# Mutations in a helical minibinder against mouse afamin

The binder covers a surface of an albumin domain of mouse afamin, where helices and neighbouring loops present aromatic and aliphatic side chains among polar and charged ones. The binder itself has 81 residues in three helices.

Target sequence: TTQRSLAMVQQECKQFQELGKDTLQRHFLVKFTKAAPQLPMEELVSLSKEMVAALTTCCTLSDEFACVDNLADLVLGELCGVNTNRTINPAVDHCCKTDFAFRRHCFEHLKADTTYELPSVSALVSALHTDWCQPRKEDLQNKKHRFLVNLVKWMPGITDEEWLCLFTKFTAAREECSEVQEPESCFSPESSKTGD

Starting binder sequence: SRRRRDRRRMEERLRRFRQLARAAIELSEGDAAARAKFEEMERRLKRLRDAGDFEEFNKVFLDAILYLLLFIFFESFRRRR

The two are predicted to dock like this:
Amino acid sequence: TTQRSLAMVQQECKQFQELGKDTLQRHFLVKFTKAAPQLPMEELVSLSKEMVAALTTCCTLSDEFACVDNLADLVLGELCGVNTNRTINPAVDHCCKTDFAFRRHCFEHLKADTTYELPSVSALVSALHTDWCQPRKEDLQNKKHRFLVNLVKWMPGITDEEWLCLFTKFTAAREECSEVQEPESCFSPESSKTGD
Amino acid sequence: SRRRRDRRRMEERLRRFRQLARAAIELSEGDAAARAKFEEMERRLKRLRDAGDFEEFNKVFLDAILYLLLFIFFESFRRRR
């Protein structure tokens, strides 16, 4: 278990260095949302921020293994505390009862909660519309996180890598195509000026 | 088996595509050009599913979802014109 924990920390710190804080936070946000879609968005975002903070604190230290392992377990302990008080996901409950040495590994391999009732498509559409109406600088990151959480809840069968790719492309196209008169020409794969 | 699992994933993804496309058409108040584009996307996905081409299906699916999300996002602005 120690060798598995060491490899896991090495991979997490490598990802922190390669992806940066924002991309890494989205990665954890997707993982937590799949594991516990019943949680309010604010709690899912908070858990993801805490994981990034743990890696930010620890991955520059010479003893990064113990640092990451301890801080990440505290974050999972918070999730487990919520699960103990509310029955949200049996798979999470199983991981929370797993021996400490294996608990982080259990969570890393969690599958999406199949008992969760998926939100309606109309809720997703409303979230997209609402995000556009308030373009405050501070709120932009929260709007991106809320959009991502809603997408993951609606379609949990997409892999983490596919979600990150889709979200990155959506965000880039939204920004690029907002500057043109006819956005559909901008994001259409076949159109370069054929019109609506 | 892997082949059965892949088929189930393609069927579920096709269902999600249809749901999102219907919402996009409703938001656009029945835009005929948009409907035709979404119907062509669906036909392509069905052909790839039937051919068992899981890898290409997933690429086309993600591109289609991206297009639909962008369509829905920008269509809500057009409503204010």
């Amino acid at each position: 278990t120690t060798q598995r924990s060491l490899a896991m920390v090495q991979q997490e710190c490598k990802q922190f260095q390669e992806l940066g804080k924002d991309t890494l936070q989205r990665h954890f946000l997707v993982k937590f949302t799949k594991a516990a879609p019943q949680l309010p968005m604010e709690e899912l975002v908070s858990l993801s921020k805490e994981m990034v903070a743990a890696l930010t604190t620890c991955c520059t230290l010479s003893d990064e293994f113990a640092c990451v392992d301890n801080l990440a377990d505290l974050v999972l302990g918070e999730l487990c505390g919520v699960n103990t008080n509310r029955t949200i996901n049996p798979a999470v409950d199983h991981c929370c009862k797993t021996d400490f040495a294996f608990r982080r590994h259990c969570f890393e391999h969690l599958k999406a909660d199949t008992t969760y009732e998926l939100p309606s498509v109309s809720a997703l559409v409303s979230a997209l519309h609402t995000d556009w109406c308030q373009p405050r600088k501070e709120d932009l990151q929260n709007k991106k996180h809320r959009f991502l959480v809603n997408l993951v809840k609606w379609m949990p069968g997409i892999t983490d890598e596919e979600w990150l790719c889709l979200f990155t492309k959506f965000t880039a196209a939204r920004e690029e195509c907002s500057e043109v008169q006819e956005p559909e020409s901008c994001f259409s794969p076949e159109s370069s000026k054929t019109g609506d | 088996s892997r082949r059965r699992r892949d088929r189930r994933r393609m069927e579920e993804r096709l269902r999600r595509f249809r749901q999102l496309a219907r919402a996009a058409i409703e938001l656009s108040e029945g835009d005929a050009a948009a409907r035709a584009k979404f119907e062509e996307m669906e036909r392509r996905l069905k052909r790839l599913r039937d051919a068992g081409d899981f890898e290409e299906f997933n690429k086309v699916f993600l591109d289609a979802i991206l297009y639909l999300l962008l369509f829905i996002f920008f269509e809500s602005f057009r409503r204010r014109r």

Nothing here is measured: all structures and effects on binding are computed predictions. Each round mutates the parent sequence, meaning the best binder so far, beginning with the starting design.

## Round 1: tyrosine in place of Arg16 and Phe77

Tyrosine at both positions leaves predicted binding about the same. In helix 1, Arg16 lies against target Trp154 and Met155, whereas Tyr16 covers Met155 through Gly157 and hydrogen-bonds to the Gly157 backbone. In helix 3, position 77 exchanges target Trp132 for Cys133. These trades may offset one another, and neither mutation is kept.

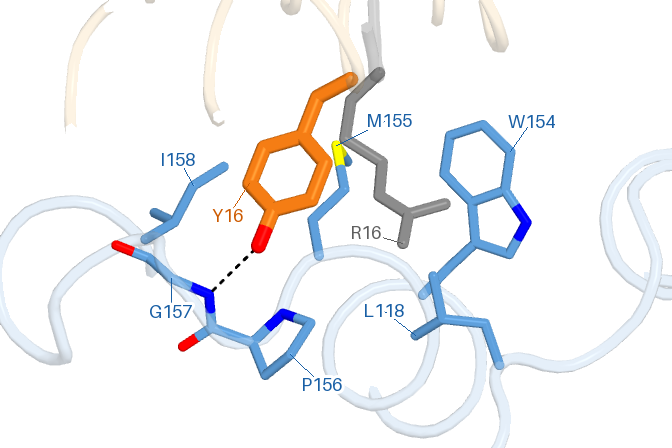
Tyrosine in place of Arg16 near target Trp154, Met155 and Gly157, with the old side chain gray, the new one orange and target residues blue. Here and below, any dashes link polar atoms that lie close in one sampled model; a bond that most other predictions lack is treated as absent in the text.

## Round 2: valine in place of Arg16, phenylalanine in place of Leu66

The Val16 and Phe66 variant is predicted to bind more weakly. The short valine retains target Met155 but loses Trp154. Position 66 keeps target Lys169 and Phe170 while trading Leu166 for Ala173. Either lost contact could matter, and the parent sequence stands.

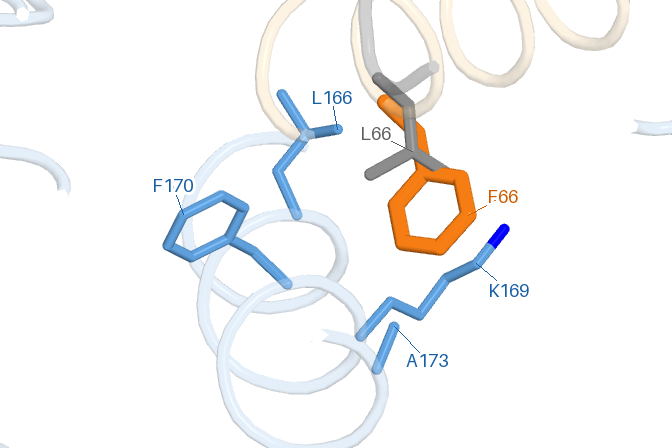
Phenylalanine in place of Leu66, with target Leu166, Lys169, Phe170 and Ala173.

## Round 3: asparagine in place of Tyr67

Asn67 scores slightly below the parent sequence and is dropped. The tyrosine ring rests on target Phe187, Ser188 and Pro189, while asparagine only grazes Ser192 through Thr194. The small polar side chain probably cannot replace the ring's packing surface.

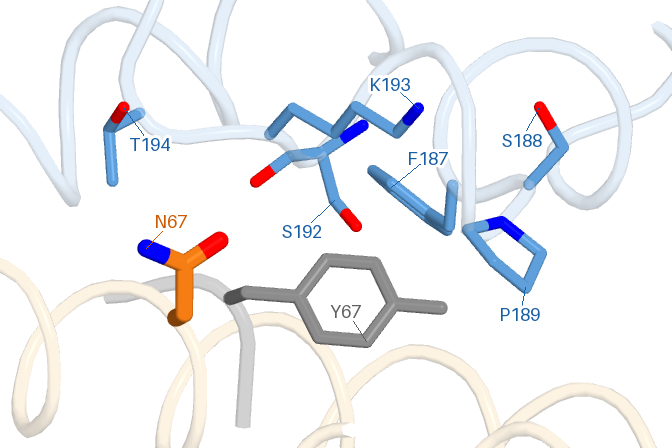
Asparagine in place of Tyr67, with target Phe187 to Pro189 and Ser192 to Thr194.

## Round 4: tyrosine in place of Phe74, threonine in place of Ser76

With Tyr74 and Thr76, predicted binding is slightly weaker. Phe74 contacts target Arg174, Cys177, Ser178, Pro183 and Phe187. Tyrosine loses the first three and hydrogen-bonds to Glu184, apparently too little compensation. Thr76 meets target His129 as serine does. Neither mutation is retained.

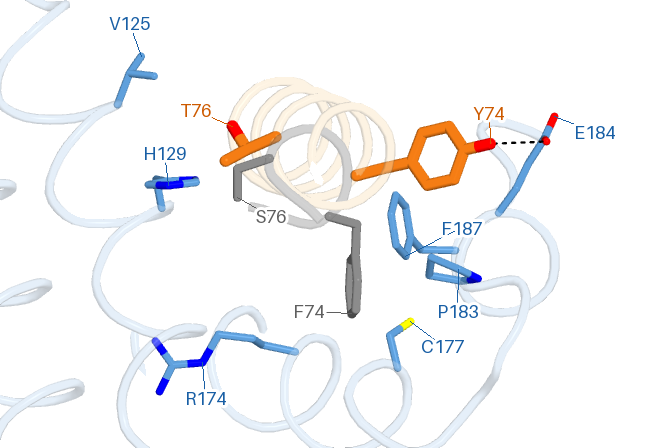
Tyrosine in place of Phe74 and threonine in place of Ser76, with target His129, Arg174, Glu184 and Phe187.

## Round 5: leucine in place of Phe77

Leu77 scores level with the parent sequence, which stays unchanged. Phenylalanine sits against target Trp132, and the smaller leucine hardly reaches it. This aromatic contact therefore seems to contribute little.

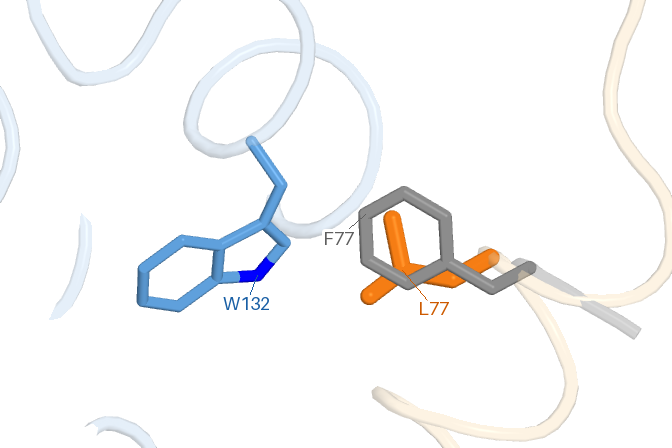
Leucine in place of Phe77, with target Trp132.

## Round 6: isoleucine in place of Tyr67, tyrosine in place of Phe74, asparagine in place of Ser76

Together, Ile67, Tyr74 and Asn76 weaken predicted binding and are discarded. Position 67 retains only target Pro189, and position 74 only Pro183 and Phe187. Asn76 keeps target His129 and adds a hydrogen bond to the Val125 backbone. The lost packing plausibly outweighs this bond, though no single mutation can be blamed.

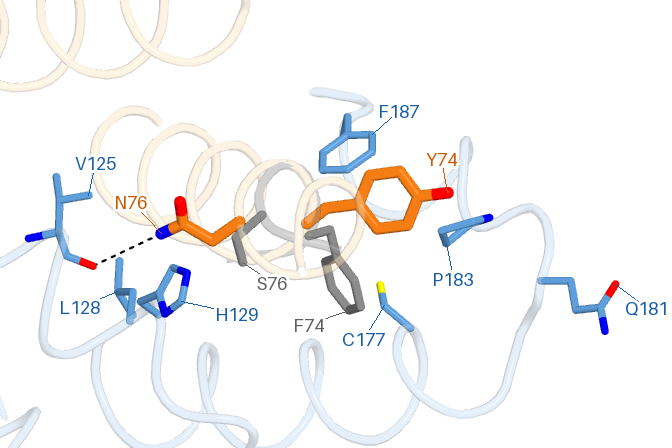
Tyrosine in place of Phe74 and asparagine in place of Ser76, with target Val125, His129, Pro183 and Phe187.

## Round 7: lysine in place of Arg16

The Lys16 variant is predicted to bind more tightly and becomes the parent sequence. Lysine preserves the positive charge and the packing against target Trp154 and Met155, and adds a hydrogen bond to the Trp154 backbone. Binder Gln19 also gains a hydrogen bond to that tryptophan. Lysine's compact amino group may fit beside the backbone more easily than arginine's broad guanidinium.

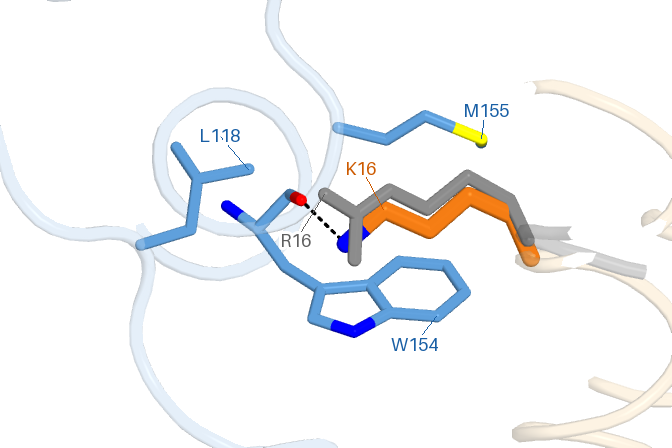
Lysine in place of Arg16, with target Leu118, Trp154 and Met155.

## Round 8: isoleucine in place of Leu69, tyrosine in place of Phe74

Predicted binding is weaker with Ile69 and Tyr74, so neither is kept. Isoleucine preserves leucine's contacts with target Phe147, Leu151 and Phe170. Tyr74 again leaves target Arg174, Cys177 and Ser178, now lying against Glu184 and Phe187 through Pro189. The recurring displacement suggests that a hydroxyl suits the original site poorly, although Tyr74 is not tested alone.

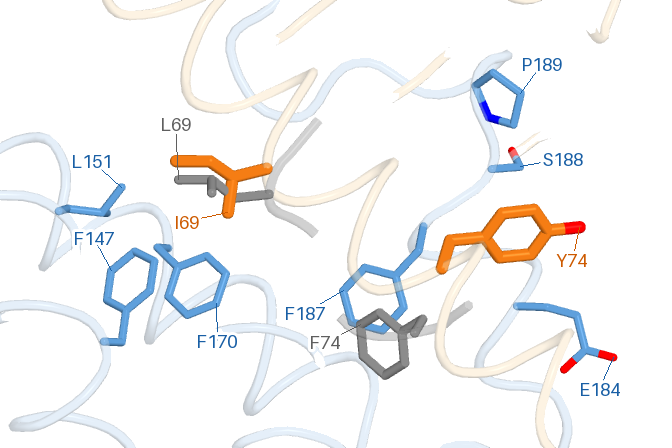
Isoleucine in place of Leu69 and tyrosine in place of Phe74, with target Phe147, Phe170, Glu184 and Phe187.

## Round 9: phenylalanine in place of Tyr67

Phe67 scores below the parent sequence and is set aside. In this parent, Tyr67 hydrogen-bonds to target Glu184 and covers Phe187 through Pro189. Phenylalanine cannot make that bond, and it contacts Phe187, Ser191 and Thr194. The hydroxyl may help hold the ring in position.

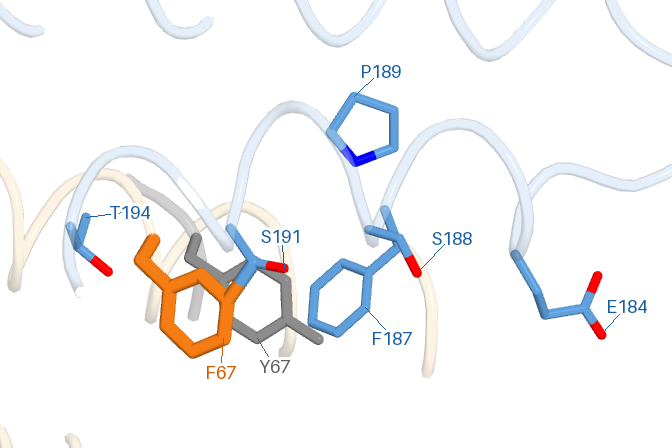
Phenylalanine in place of Tyr67, with target Glu184, Phe187, Ser191 and Thr194.

## Round 10: alanine in place of Asp31, glutamine in place of Ser76

With Ala31 and Gln76, predicted binding is stronger, and both enter the parent sequence. Position 31, in helix 2, makes no persistent target contact before or after. Ser76 rests against target His129, whereas glutamine only brushes Val125, Leu128 and His129. These contacts do not explain the gain.

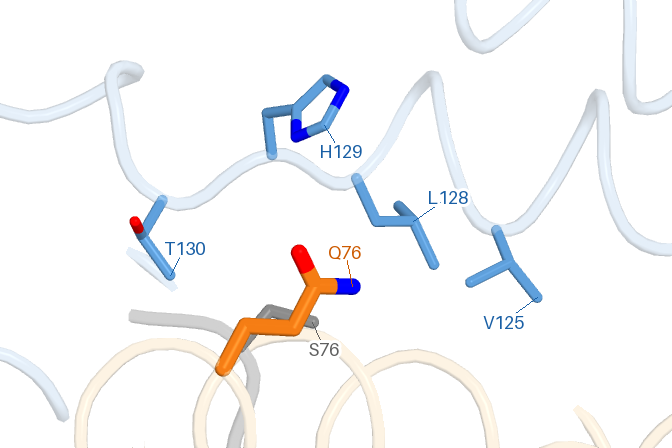
Glutamine in place of Ser76, with target Val125, Leu128 and His129.

## Round 11: serine in place of Arg44

Ser44 makes little difference to predicted binding and is not adopted. Neither side chain at this helix 2 position engages the target consistently, which may explain the tolerance. Elsewhere, binder Lys37 and Tyr67 lose their bonds to target Glu184, while Lys37 and binder Met41 gain contact with target Phe187.

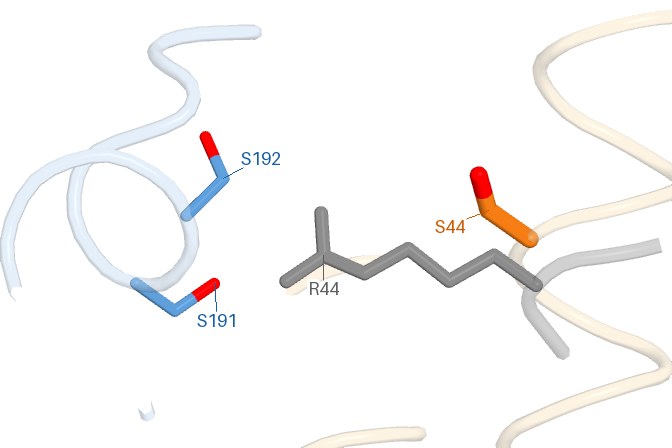
Serine in place of Arg44, with target Ser191 and Ser192.

## Round 12: arginine in place of Lys37

The Arg37 variant scores about the same as the parent sequence. Both lysine and arginine form a salt bridge with target Glu184, so the two positive side chains appear interchangeable here. Lys37 stays.

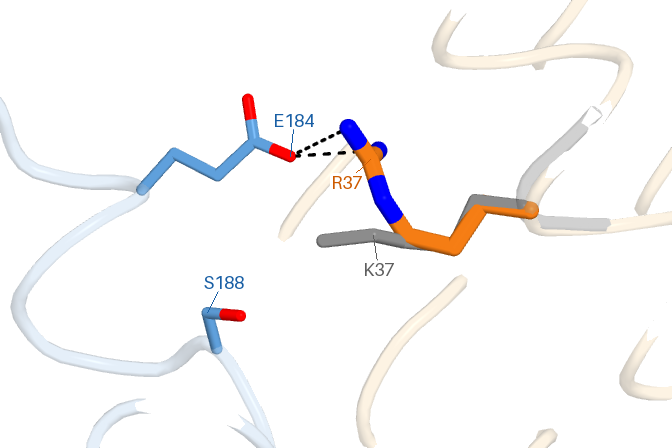
Arginine in place of Lys37, with target Glu184 and Ser188.

## Round 13: glutamine in place of Arg9, tyrosine in place of Lys37, phenylalanine in place of Leu66

Predicted binding is essentially unchanged with Gln9, Tyr37 and Phe66, and none is carried forward. Position 9 loses faint contacts around target Gly157, and position 37 loses its salt bridge to Glu184. Phe66 adds target Leu166 and Pro183 to Lys169 and Phe170. The binder also shifts, bringing its Lys59 against target Phe187, so gains may balance losses.

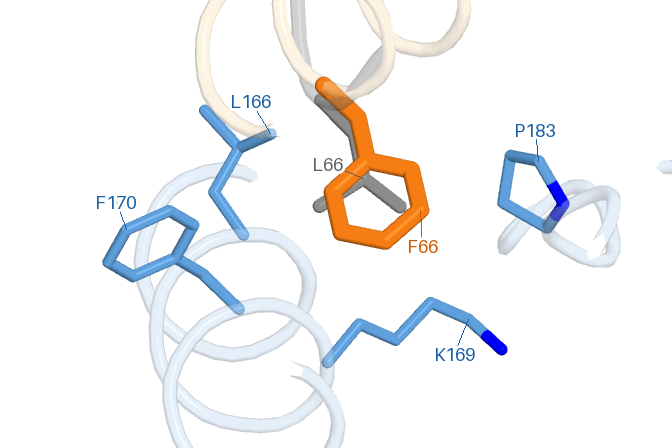
Phenylalanine in place of Leu66, with target Leu166, Lys169, Phe170 and Pro183.

## Round 14: serine in place of Gln76

Restoring Ser76 has no clear effect on predicted binding, and Gln76 remains. Glutamine's light contacts with target Val125, Leu128 and His129 give way to equally light ones with His129 and Trp132. Because this variant still carries Ala31, it hints that the round 10 gain owes more to that mutation, for reasons the contacts do not reveal.

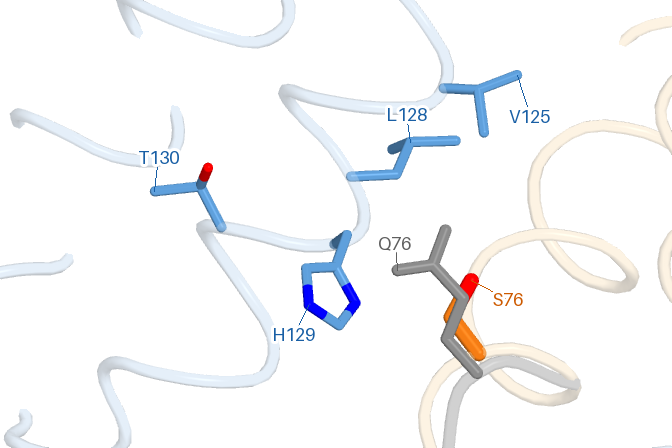
Serine in place of Gln76, with target Val125, Leu128 and His129.

## Round 15: isoleucine in place of Leu62, serine in place of Arg80

Ile62 with Ser80 scores on a par with the parent sequence, which is retained. Isoleucine meets target Glu162 and Leu166 just as leucine does, consistent with their similar size and hydrophobicity. Arg80 has no lasting contact, and serine only skims target His129, Trp132 and Cys133.

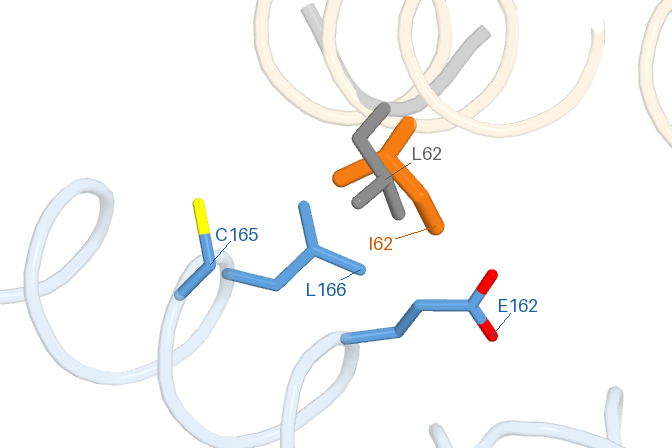
Isoleucine in place of Leu62, with target Glu162, Cys165 and Leu166.

## Round 16: tryptophan in place of Leu66, isoleucine in place of Tyr67, tyrosine in place of Phe71

A binder carrying Trp66, Ile67 and Tyr71 is predicted to bind more weakly and is not kept. Trp66 retains target Lys169 and Phe170 and hydrogen-bonds to the Ser192 backbone. Ile67 trades the Glu184 bond and the packing on Phe187 through Pro189 for target Ser192, and Tyr71 leaves Glu184 and Phe187 for Pro189. The binder moves, and its Leu70 loses target Phe170 and Ala173. Reshaping three neighbouring side chains probably unseats helix 3.

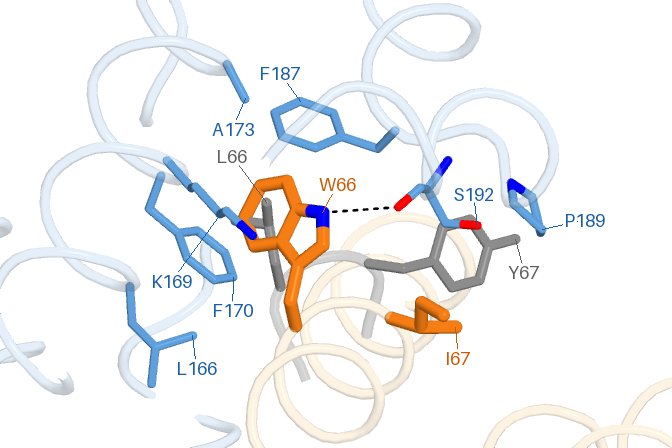
Tryptophan in place of Leu66 and isoleucine in place of Tyr67, with target Lys169, Phe170, Phe187 and Ser192.

## Round 17: aspartate in place of Glu39, isoleucine in place of Leu62, glycine in place of Phe73

The combination of Asp39, Ile62 and Gly73 scores above the parent sequence and replaces it. Position 39 has no stable target contact in either form. Ile62 keeps target Glu162 and Leu166 and adds Phe187. Phe73 lies against target Leu128, Trp132, Phe170 and Arg174, whereas glycine scarcely meets Leu128 and Arg174.

The complex rearranges: binder Lys37 switches from target Glu184 to Glu182, binder Lys59 reaches Phe187, and binder Asp63 hydrogen-bonds to Ser185. Binder Tyr67 gives up Glu184 and Phe187. Removing the bulky ring may permit this new fit, but the three mutations are not separated.

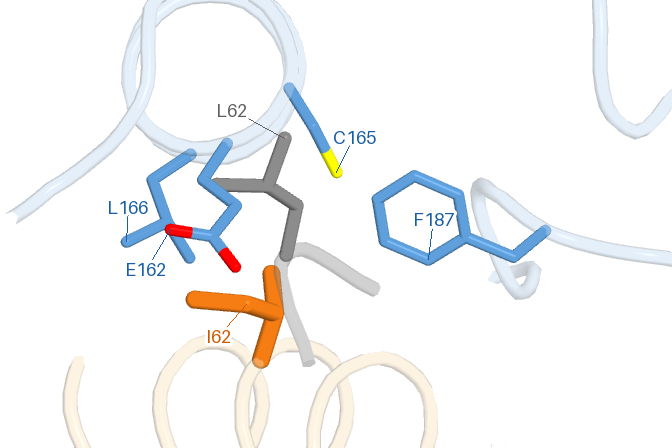
Isoleucine in place of Leu62, with target Glu162, Leu166 and Phe187.

## Round 18: glutamine in place of Leu27, serine in place of Gln76

Gln27 with Ser76 gives weaker predicted binding, and the parent sequence holds. Both positions touch target His129 before and after, and Gln27 adds a hydrogen bond to it. However, the binder repositions: its Lys37 loses target Glu182, and its Lys59 and Ile62 lose Phe187. These distant losses may explain the result better than the local contacts do.

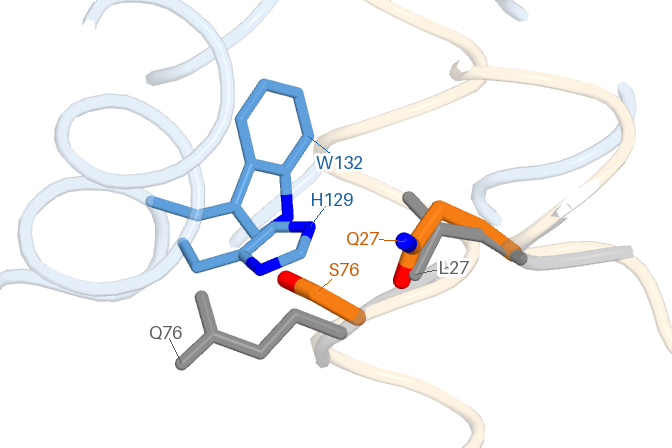
Glutamine in place of Leu27 and serine in place of Gln76, with target His129 and Trp132 and the old binder overlaid on the new pose.

## The resulting design

The best design overall is that of round 17, carrying Lys16, Ala31, Asp39, Ile62, Gly73 and Gln76. It is predicted to bind far more tightly than the starting design, and its interface is modelled with confidence.

Final binder sequence: SRRRRDRRRMEERLRKFRQLARAAIELSEGAAAARAKFDEMERRLKRLRDAGDFEEFNKVFIDAILYLLLFIGFEQFRRRR

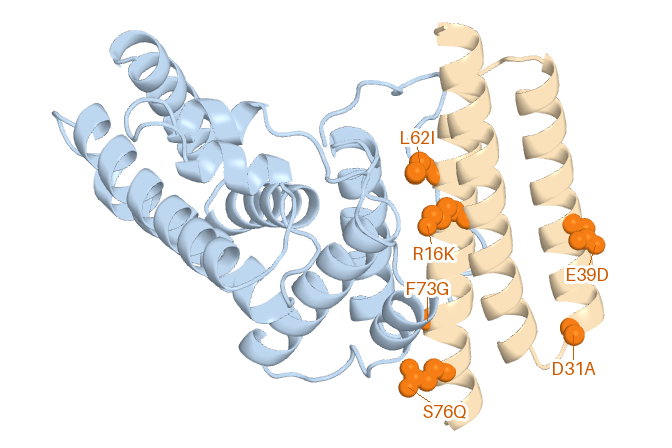
The final complex, with the target pale blue, the binder pale orange and side chains that differ from the start as orange spheres.

## What this target wants from a binder

The predictions favor a largely hydrophobic face on helix 3. Binder Ile62, Ile65, Leu66, Leu69, Leu70 and Ile72 cover a patch that includes target Leu128, Phe147, Leu166 and Phe170. Phenylalanine is favored at binder position 74, against target Ala173, Arg174 and Cys177 through Val180. Tyrosine is favored at 67, although its alternatives are tested only before the round 17 rearrangement.

On helix 1, the predictions favor lysine at 16, which combines packing with a backbone hydrogen bond at target Trp154. Binder Arg13, Lys37 and Arg78 pair with target Glu162, Glu182 and Glu179 respectively, though the value of each salt bridge is not isolated. Rings at binder positions 73 and 77 appear dispensable.

The predictions argue against replacing Tyr67 with asparagine or phenylalanine and, on the evidence of combined mutations only, against isoleucine at 67 or tyrosine at 74. They also caution against judging a mutation by one new hydrogen bond, since several variants gain one, lose packing and score below the parent sequence.